# Editing a minibinder against a gammaproteobacterial DNA methylase

Target, a DNA methylase from Gammaproteobacteria (possibly one domain of it): MGKNITAQELGIDLVQGGEGALFKWLLASFLMGKRIRAQAAVQTYQVIVDRHGRDTPGKLAACSSQELVRMLGEGGYARYDESTAVRLLALANKLMDEYGGTVSAMSAASADRREFEKRLRDFNGIGPKTAEIFMAEAGEVLF

Starting binder, 65 residues: SELERLYEEARAIYFILARILKENADNPDSPEVIRIKARYEEIIEITLELRRMIKEERRREEAQQ

The predicted pose of the binder on its target:
Amino acid sequence: MGKNITAQELGIDLVQGGEGALFKWLLASFLMGKRIRAQAAVQTYQVIVDRHGRDTPGKLAACSSQELVRMLGEGGYARYDESTAVRLLALANKLMDEYGGTVSAMSAASADRREFEKRLRDFNGIGPKTAEIFMAEAGEVLF
Amino acid sequence: SELERLYEEARAIYFILARILKENADNPDSPEVIRIKARYEEIIEITLELRRMIKEERRREEAQQ
Repeated sequence: MGKNITAQELGIDLVQGGEGALFKWLLASFLMGKRIRAQAAVQTYQVIVDRHGRDTPGKLAACSSQELVRMLGEGGYARYDESTAVRLLALANKLMDEYGGTVSAMSAASADRREFEKRLRDFNGIGPKTAEIFMAEAGEVLF
Repeated sequence: SELERLYEEARAIYFILARILKENADNPDSPEVIRIKARYEEIIEITLELRRMIKEERRREEAQQ
């Protein structure tokens, strides 16, 4: 029986951290939602956010796909690294293009949790597991 | 309830402002677009605050039964 790494274990304060925390948790949830070892997902999150400072949609989208592939490799997230890099860029760009760059805006656009989860699932690469991980901690903050 | 009506109105305003920003994506530095973006950010905050207030109102009503 596996259990997901919590936002607190990653140093993400969803209660007090505002939009910055929400985006970081979305990024972490995306990485943990794949069939990749938890250690690799956590290390990769830390490489992107802590080592390279890519903690907002704008900063993440400023990366080339080659830069992201290298960061994924640094974290041990080597399987599917090219497609994951493309999906990370697409995630950041879609959030900026459709929701003004914030998870809060996507929440405001949603009448309830169910509609918000449908919007999450509309992102390329966000499946049921990623949405489940994200909502387990962010759902109460947003709804 | 009154809170629920205000919440629906805030969400309607959100969609109007979001549409205007999308239609003006090529002019992000115009004074009008900057002002509209500020209203968009404010309406997001208002919408989420109203959602919290509705949740608290429902909790209080349940505790009084």

The site comprises the target's helical residues Y99, S104, A105, S107, A108, A109, E140 and L142, with G100, S110, A111 and F143 in loops. The binder meets it with helix 1 (Y7, R11, Y14, F15) and helix 2 (Y40, I44, T47, L48, R51, K55).

All structures and binding outcomes here are computed, not measured. Each variant edits the working design, the best binder so far, and is compared with it.

## I to Y at position 44

Q: What does I to Y at position 44 do to binding?

A: It severely impairs predicted binding. The binder's I44 rests against the target's S104, A105 and A108, and with tyrosine no reliable complex emerges. The ring may be too bulky for this spot. The edit is dropped.

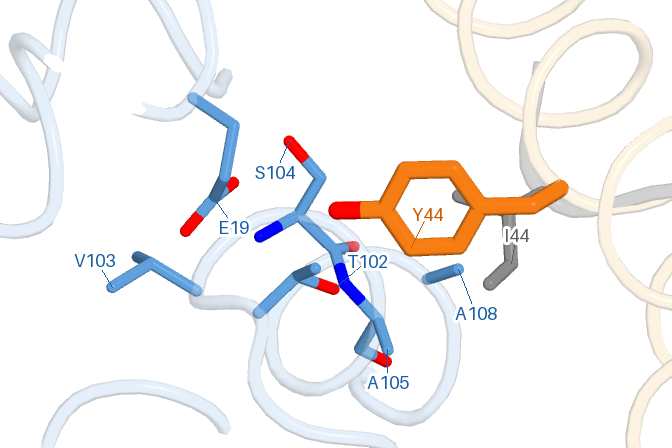
I to Y at position 44, overlaid on the earlier pose near target S104, A105 and A108, with the old side chain gray, the new one orange and target residues blue. Here and below, any dashes link polar atoms that lie close in one sampled model; the description keeps to bonds found in a majority of the models.

## R to Y at position 11, R to Q at position 51

Q: How would you describe the impact of R to Y at position 11 with R to Q at position 51?

A: Strongly negative, by prediction. The binder's R11 hydrogen-bonds to the backbone of target A108 and A109, and its R51 to that of S107, S110 and L142. Replacing both leaves the pose uncertain, and either edit could be responsible. Neither is kept.

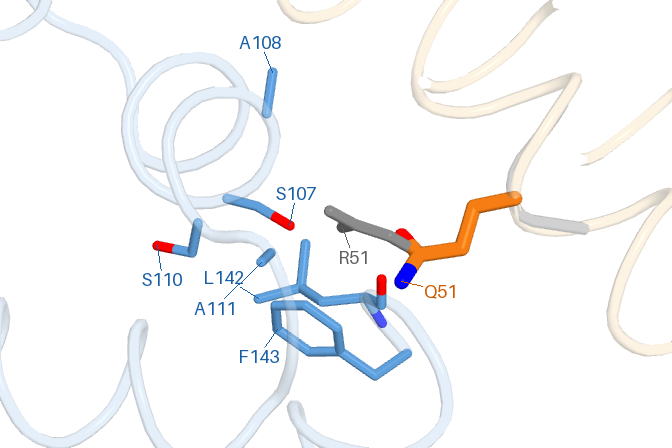
R to Q at position 51, overlaid on the earlier pose near target S107, S110, L142 and F143.

## R to Q at position 11, I to L at position 44

Q: With R to Q at position 11 and I to L at position 44, does the binder hold on as well as before?

A: No, it is predicted to hold on far less well. Glutamine lacks arginine's reach and charge, while leucine reshapes the surface facing target S104, A105 and A108. No dependable pose remains to separate their effects, and both are dropped.

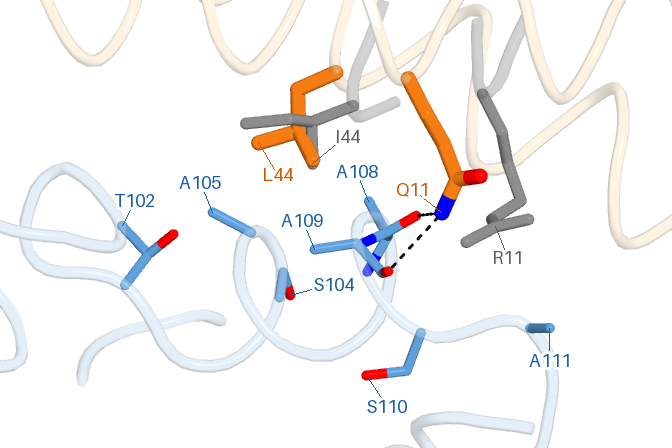
R to Q at position 11 and I to L at position 44, near target S104, A105, A108 and A109.

## R to N at position 11

Q: What does R to N at position 11 do to binding?

A: It sharply weakens predicted binding, so arginine stays. The binder can no longer be placed with confidence. Asparagine can donate hydrogen bonds, but is probably too short to reach the backbone of target A108 and A109.

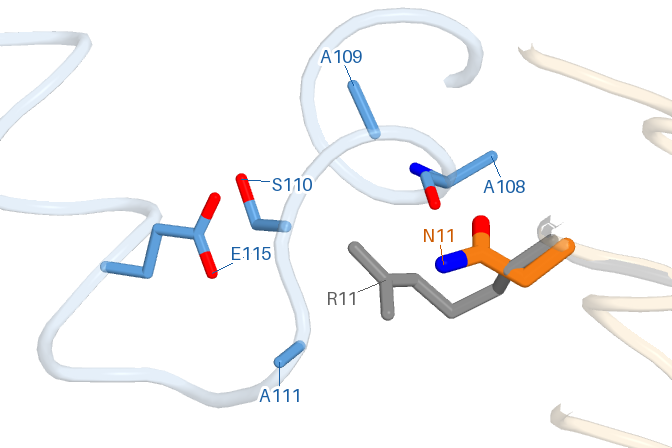
R to N at position 11, overlaid on the earlier pose near target A108, A109 and A111.

## R to I at position 51

Q: What is the impact of R to I at position 51?

A: Very negative, according to the model, and the edit is dropped. Besides its backbone bonds, the binder's R51 hydrogen-bonds to the target's S107 side chain and lies against F143. Isoleucine's side chain cannot form hydrogen bonds, which may explain why the variant finds no convincing pose.

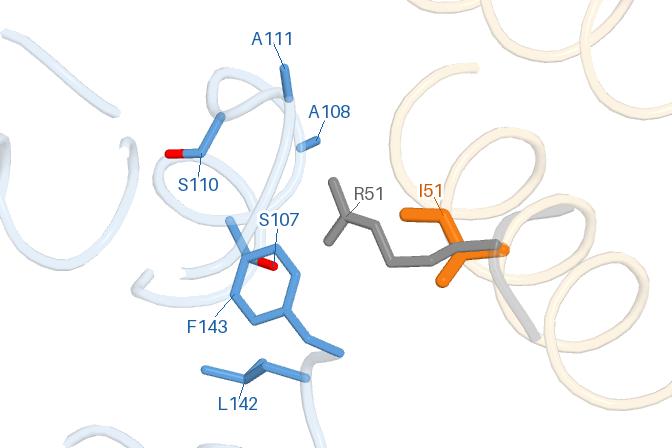
R to I at position 51, overlaid on the earlier pose near target S107, S110, L142 and F143.

## R to Q at position 11

Q: Does the variant with only R to Q at position 11 hold on as well?

A: No, its predicted hold is far weaker, and arginine stays. This edit alone is enough to unsettle the complex. A neutral amide apparently cannot replace the long, charged side chain bonding to target A108 and A109.

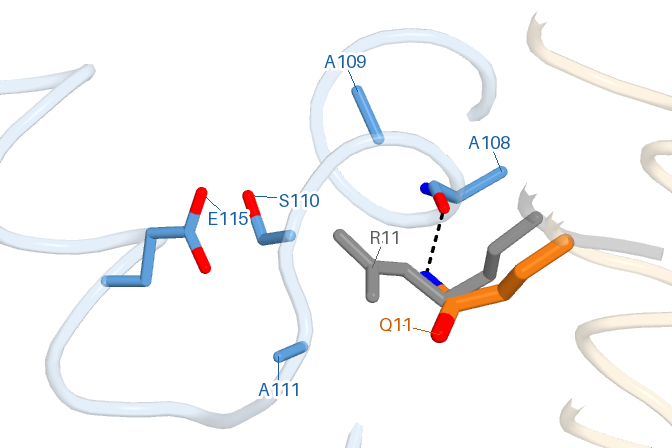
R to Q at position 11, near target A108, A109 and A111.

## Y to E at position 40, I to T at position 44

Q: What do Y to E at position 40 and I to T at position 44 do to binding?

A: Together they greatly impair predicted binding and are dropped. The binder's Y40 hydrogen-bonds to the backbone of target Y99. Glutamate replaces that ring and hydroxyl with a negative charge, while threonine shrinks position 44. The resulting pose is too uncertain to assign blame.

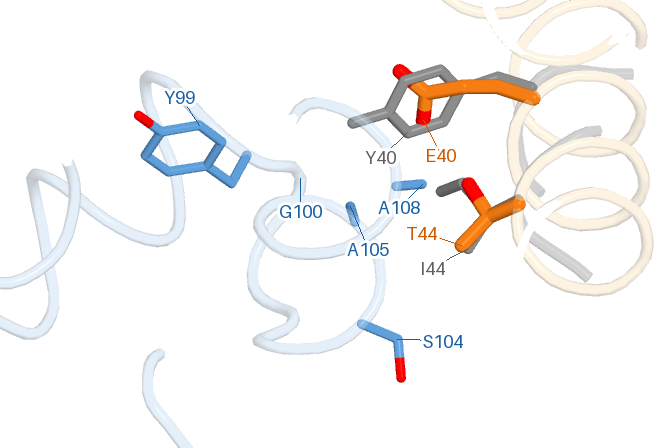
Y to E at position 40 and I to T at position 44, near target Y99, G100, S104 and A105.

## L to F at position 48, K to E at position 55

Q: How would you describe the impact of L to F at position 48 with K to E at position 55?

A: Heavily negative in the prediction, so neither is kept. The binder's L48 sits on target S104, S107 and A108, and its K55 forms a salt bridge with target E140. Crowding by phenylalanine or repulsion by glutamate could each explain the lack of a credible complex.

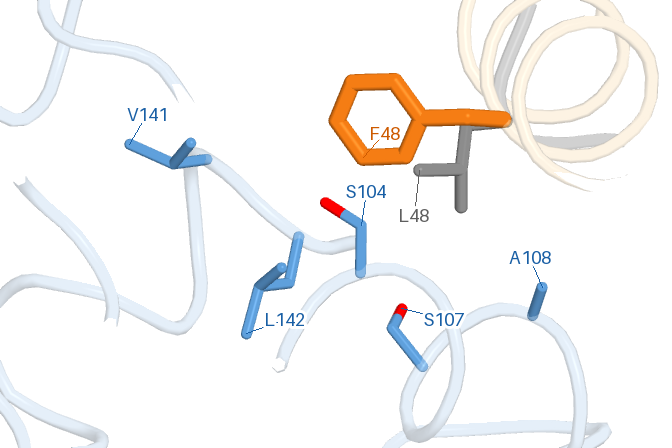
L to F at position 48, near target S104, S107 and A108.

## T to V at position 47, E to A at position 56

Q: With T to V at position 47 and E to A at position 56, does the binder hold on as well?

A: Yes, and it is predicted to hold on better. Both edits enter the working design. Valine keeps threonine's contact with target A108, offering a nonpolar surface that should suit alanine. Position 56 makes no lasting contact either way. Elsewhere, the binder's R59 gains a salt bridge with target E140, while its L48 loses touch with S104 and S107. Neither edit can be credited separately.

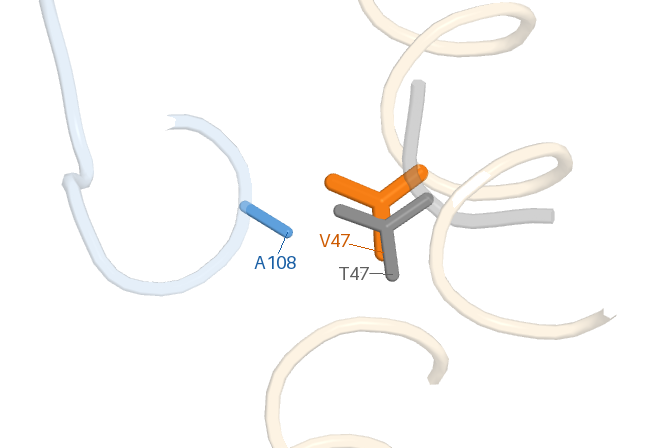
T to V at position 47, beside target A108.

## R to Y at position 11, Y to S at position 40

Q: What do R to Y at position 11 and Y to S at position 40 do to binding?

A: They badly impair predicted binding and are dropped. No trustworthy pose emerges. The binder's Y40 now only grazes target Y99, G100 and A105, so losing R11's backbone bonds is the likelier cause, though serine may contribute.

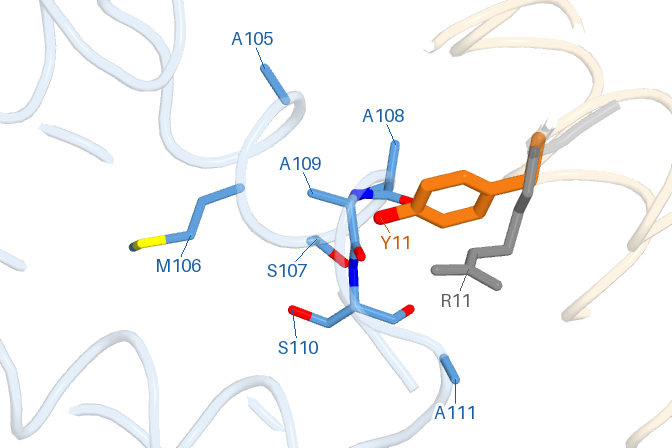
R to Y at position 11, overlaid on the earlier pose near target A108, A109 and A111.

## Y to F at position 14

Q: What is the impact of Y to F at position 14?

A: Positive, by prediction, and the edit is carried forward. The ring still covers target A105, A108 and A109, although its hydrogen bond to the A105 backbone goes, as does the bond from binder Y7 to target A111. This alanine patch seems to favor a wholly nonpolar ring.

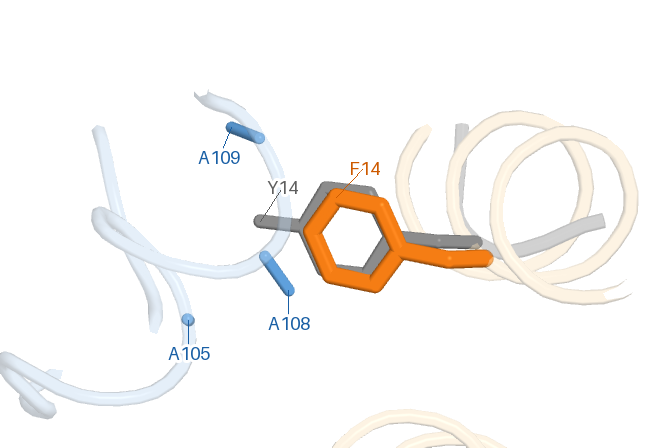
Y to F at position 14, beside target A105, A108 and A109.

## I to T at position 44

Q: Does the variant with only I to T at position 44 hold on as well?

A: Yes, its predicted hold improves, and it becomes the working design. Threonine keeps target S104 and A105 but releases A108. The binder's K37, Y40 and L48 gain contact with target G100, A105 and S107, respectively, so a smaller side chain may let helix 2 settle closer. This casts suspicion on glutamate in the earlier pairing, though the working design has changed since.

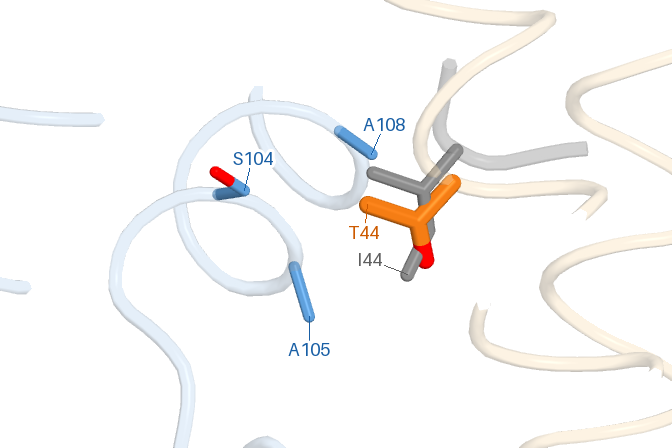
I to T at position 44, beside target S104, A105 and A108.

## E to Q at position 45, R to K at position 52

Q: What do E to Q at position 45 and R to K at position 52 do to binding?

A: They leave predicted binding about unchanged and are not kept. The binder's E45 only brushes target S104, whereas glutamine hydrogen-bonds to target E19. Position 52 stays out of steady contact, and binder K55 stops resting on target F143. An added bond need not mean a net gain.

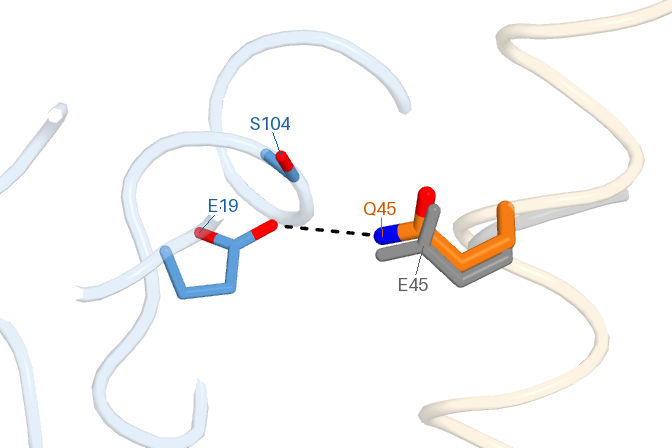
E to Q at position 45, near target E19 and S104.

## I to R at position 16, E to R at position 61

Q: How would you describe the impact of I to R at position 16 with E to R at position 61?

A: Negative, in the model, so both are dropped. They add positive charge to helices 1 and 2, but neither position steadily touches the target before or after. Contacts do not explain the loss.

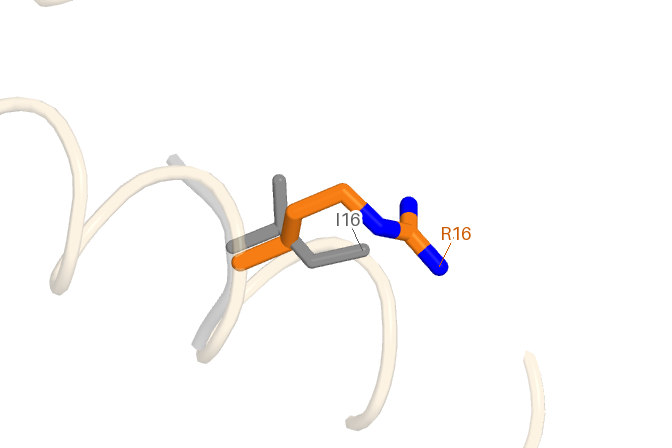
I to R at position 16, with no target residue close enough to draw.

## I to R at position 16

Q: Does the variant with only I to R at position 16 hold on as well?

A: No, it is predicted to hold on less well, and isoleucine stays. Again there is no direct contact to explain it. Isoleucine may help support the binder's own fold.

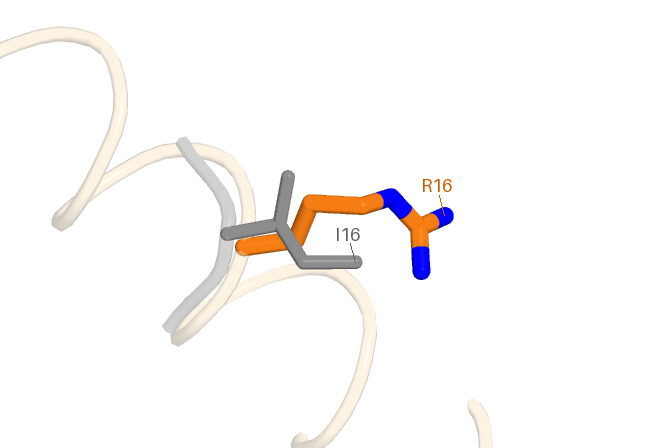
I to R at position 16, with no target residue within drawing range.

## R to H at position 11, F to L at position 14

Q: What do R to H at position 11 and F to L at position 14 do to binding?

A: They drastically impair predicted binding, and neither is kept. Histidine probably cannot reproduce arginine's bonds to target A108 and A109, and leucine offers the alanine patch less surface. With the pose unresolved, leucine's share is unknown.

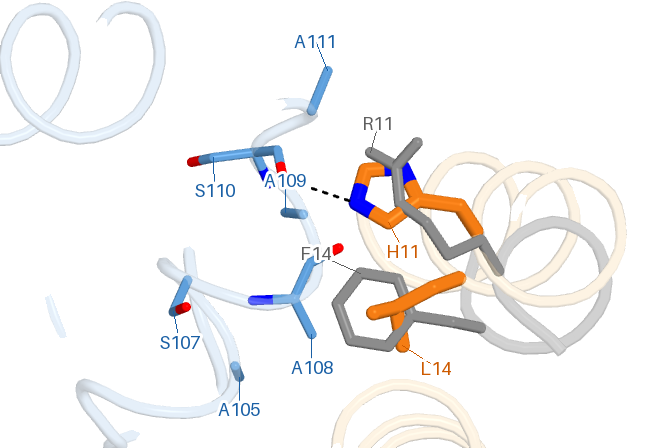
R to H at position 11 and F to L at position 14, near target A105, A108 and A109.

## I to V at position 54

Q: What is the impact of I to V at position 54?

A: Negligible, by prediction, so isoleucine stays. Neither side chain consistently meets the target. The binder's K55 comes near the like-charged target R113, at no evident net cost.

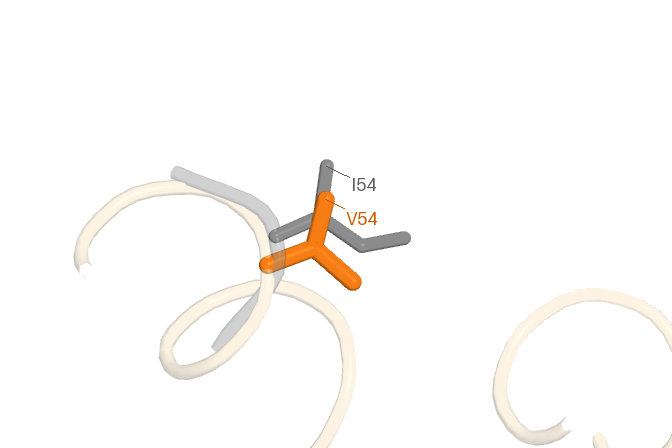
I to V at position 54, with no target residue close enough to draw.

## E to A at position 62

Q: Does the variant with E to A at position 62 hold on as well?

A: Yes, about as well in the prediction, and the working design stands. This position, near the end of helix 2, has no stable target contact with either residue.

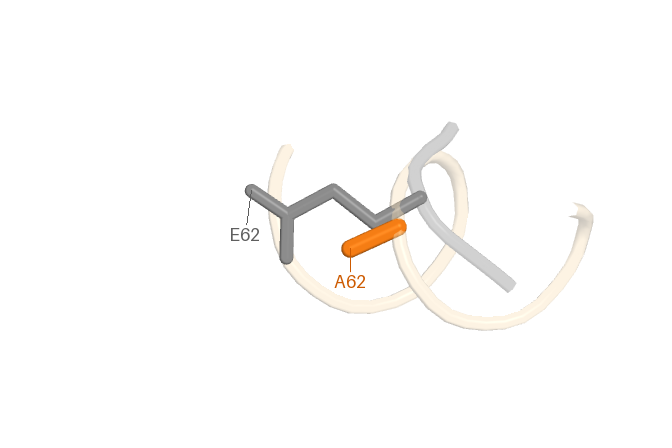
E to A at position 62, with no target residue within drawing range.

## The resulting design

The best design carries Y to F at position 14, I to T at position 44, T to V at position 47 and E to A at position 56. Its interface is modelled with confidence, and its predicted binding is far better than at the start.

Final binder: SELERLYEEARAIFFILARILKENADNPDSPEVIRIKARYEEITEIVLELRRMIKAERRREEAQQ

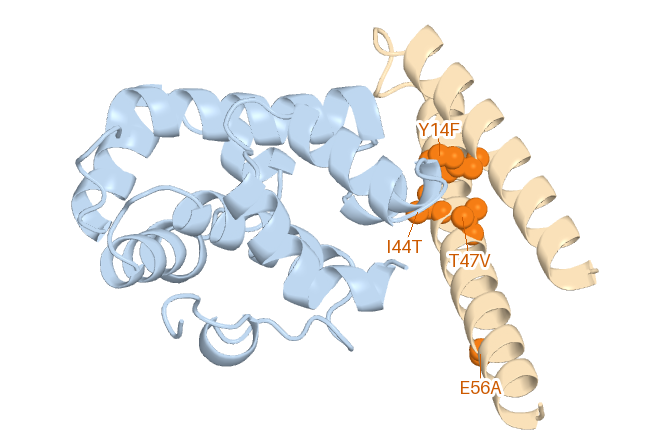
The whole final complex, with the target pale blue, the binder pale orange and side chains that differ from the start as orange spheres.

## What this target wants from a binder

The predictions favor arginine at binder positions 11 and 51, donating hydrogen bonds to the target backbone around S107 to S110 and at L142. Every variant replacing either fares far worse.

Over the target's alanines they favor nonpolar side chains: binder F14 and F15, and probably V47. Against target S104 and A105 they favor a small threonine at binder position 44, flanked by Y40 and L48, with K37 reaching target G100. The binder's positive K55 and R59 complement target E140.

They argue against tyrosine at position 44 and against arginine at position 16, even though the latter makes no steady contact. Glutamate at 40 or 55, serine at 40, phenylalanine at 48 and leucine at 14 or 44 warrant caution, but appear only in paired edits, so their individual effects remain unknown.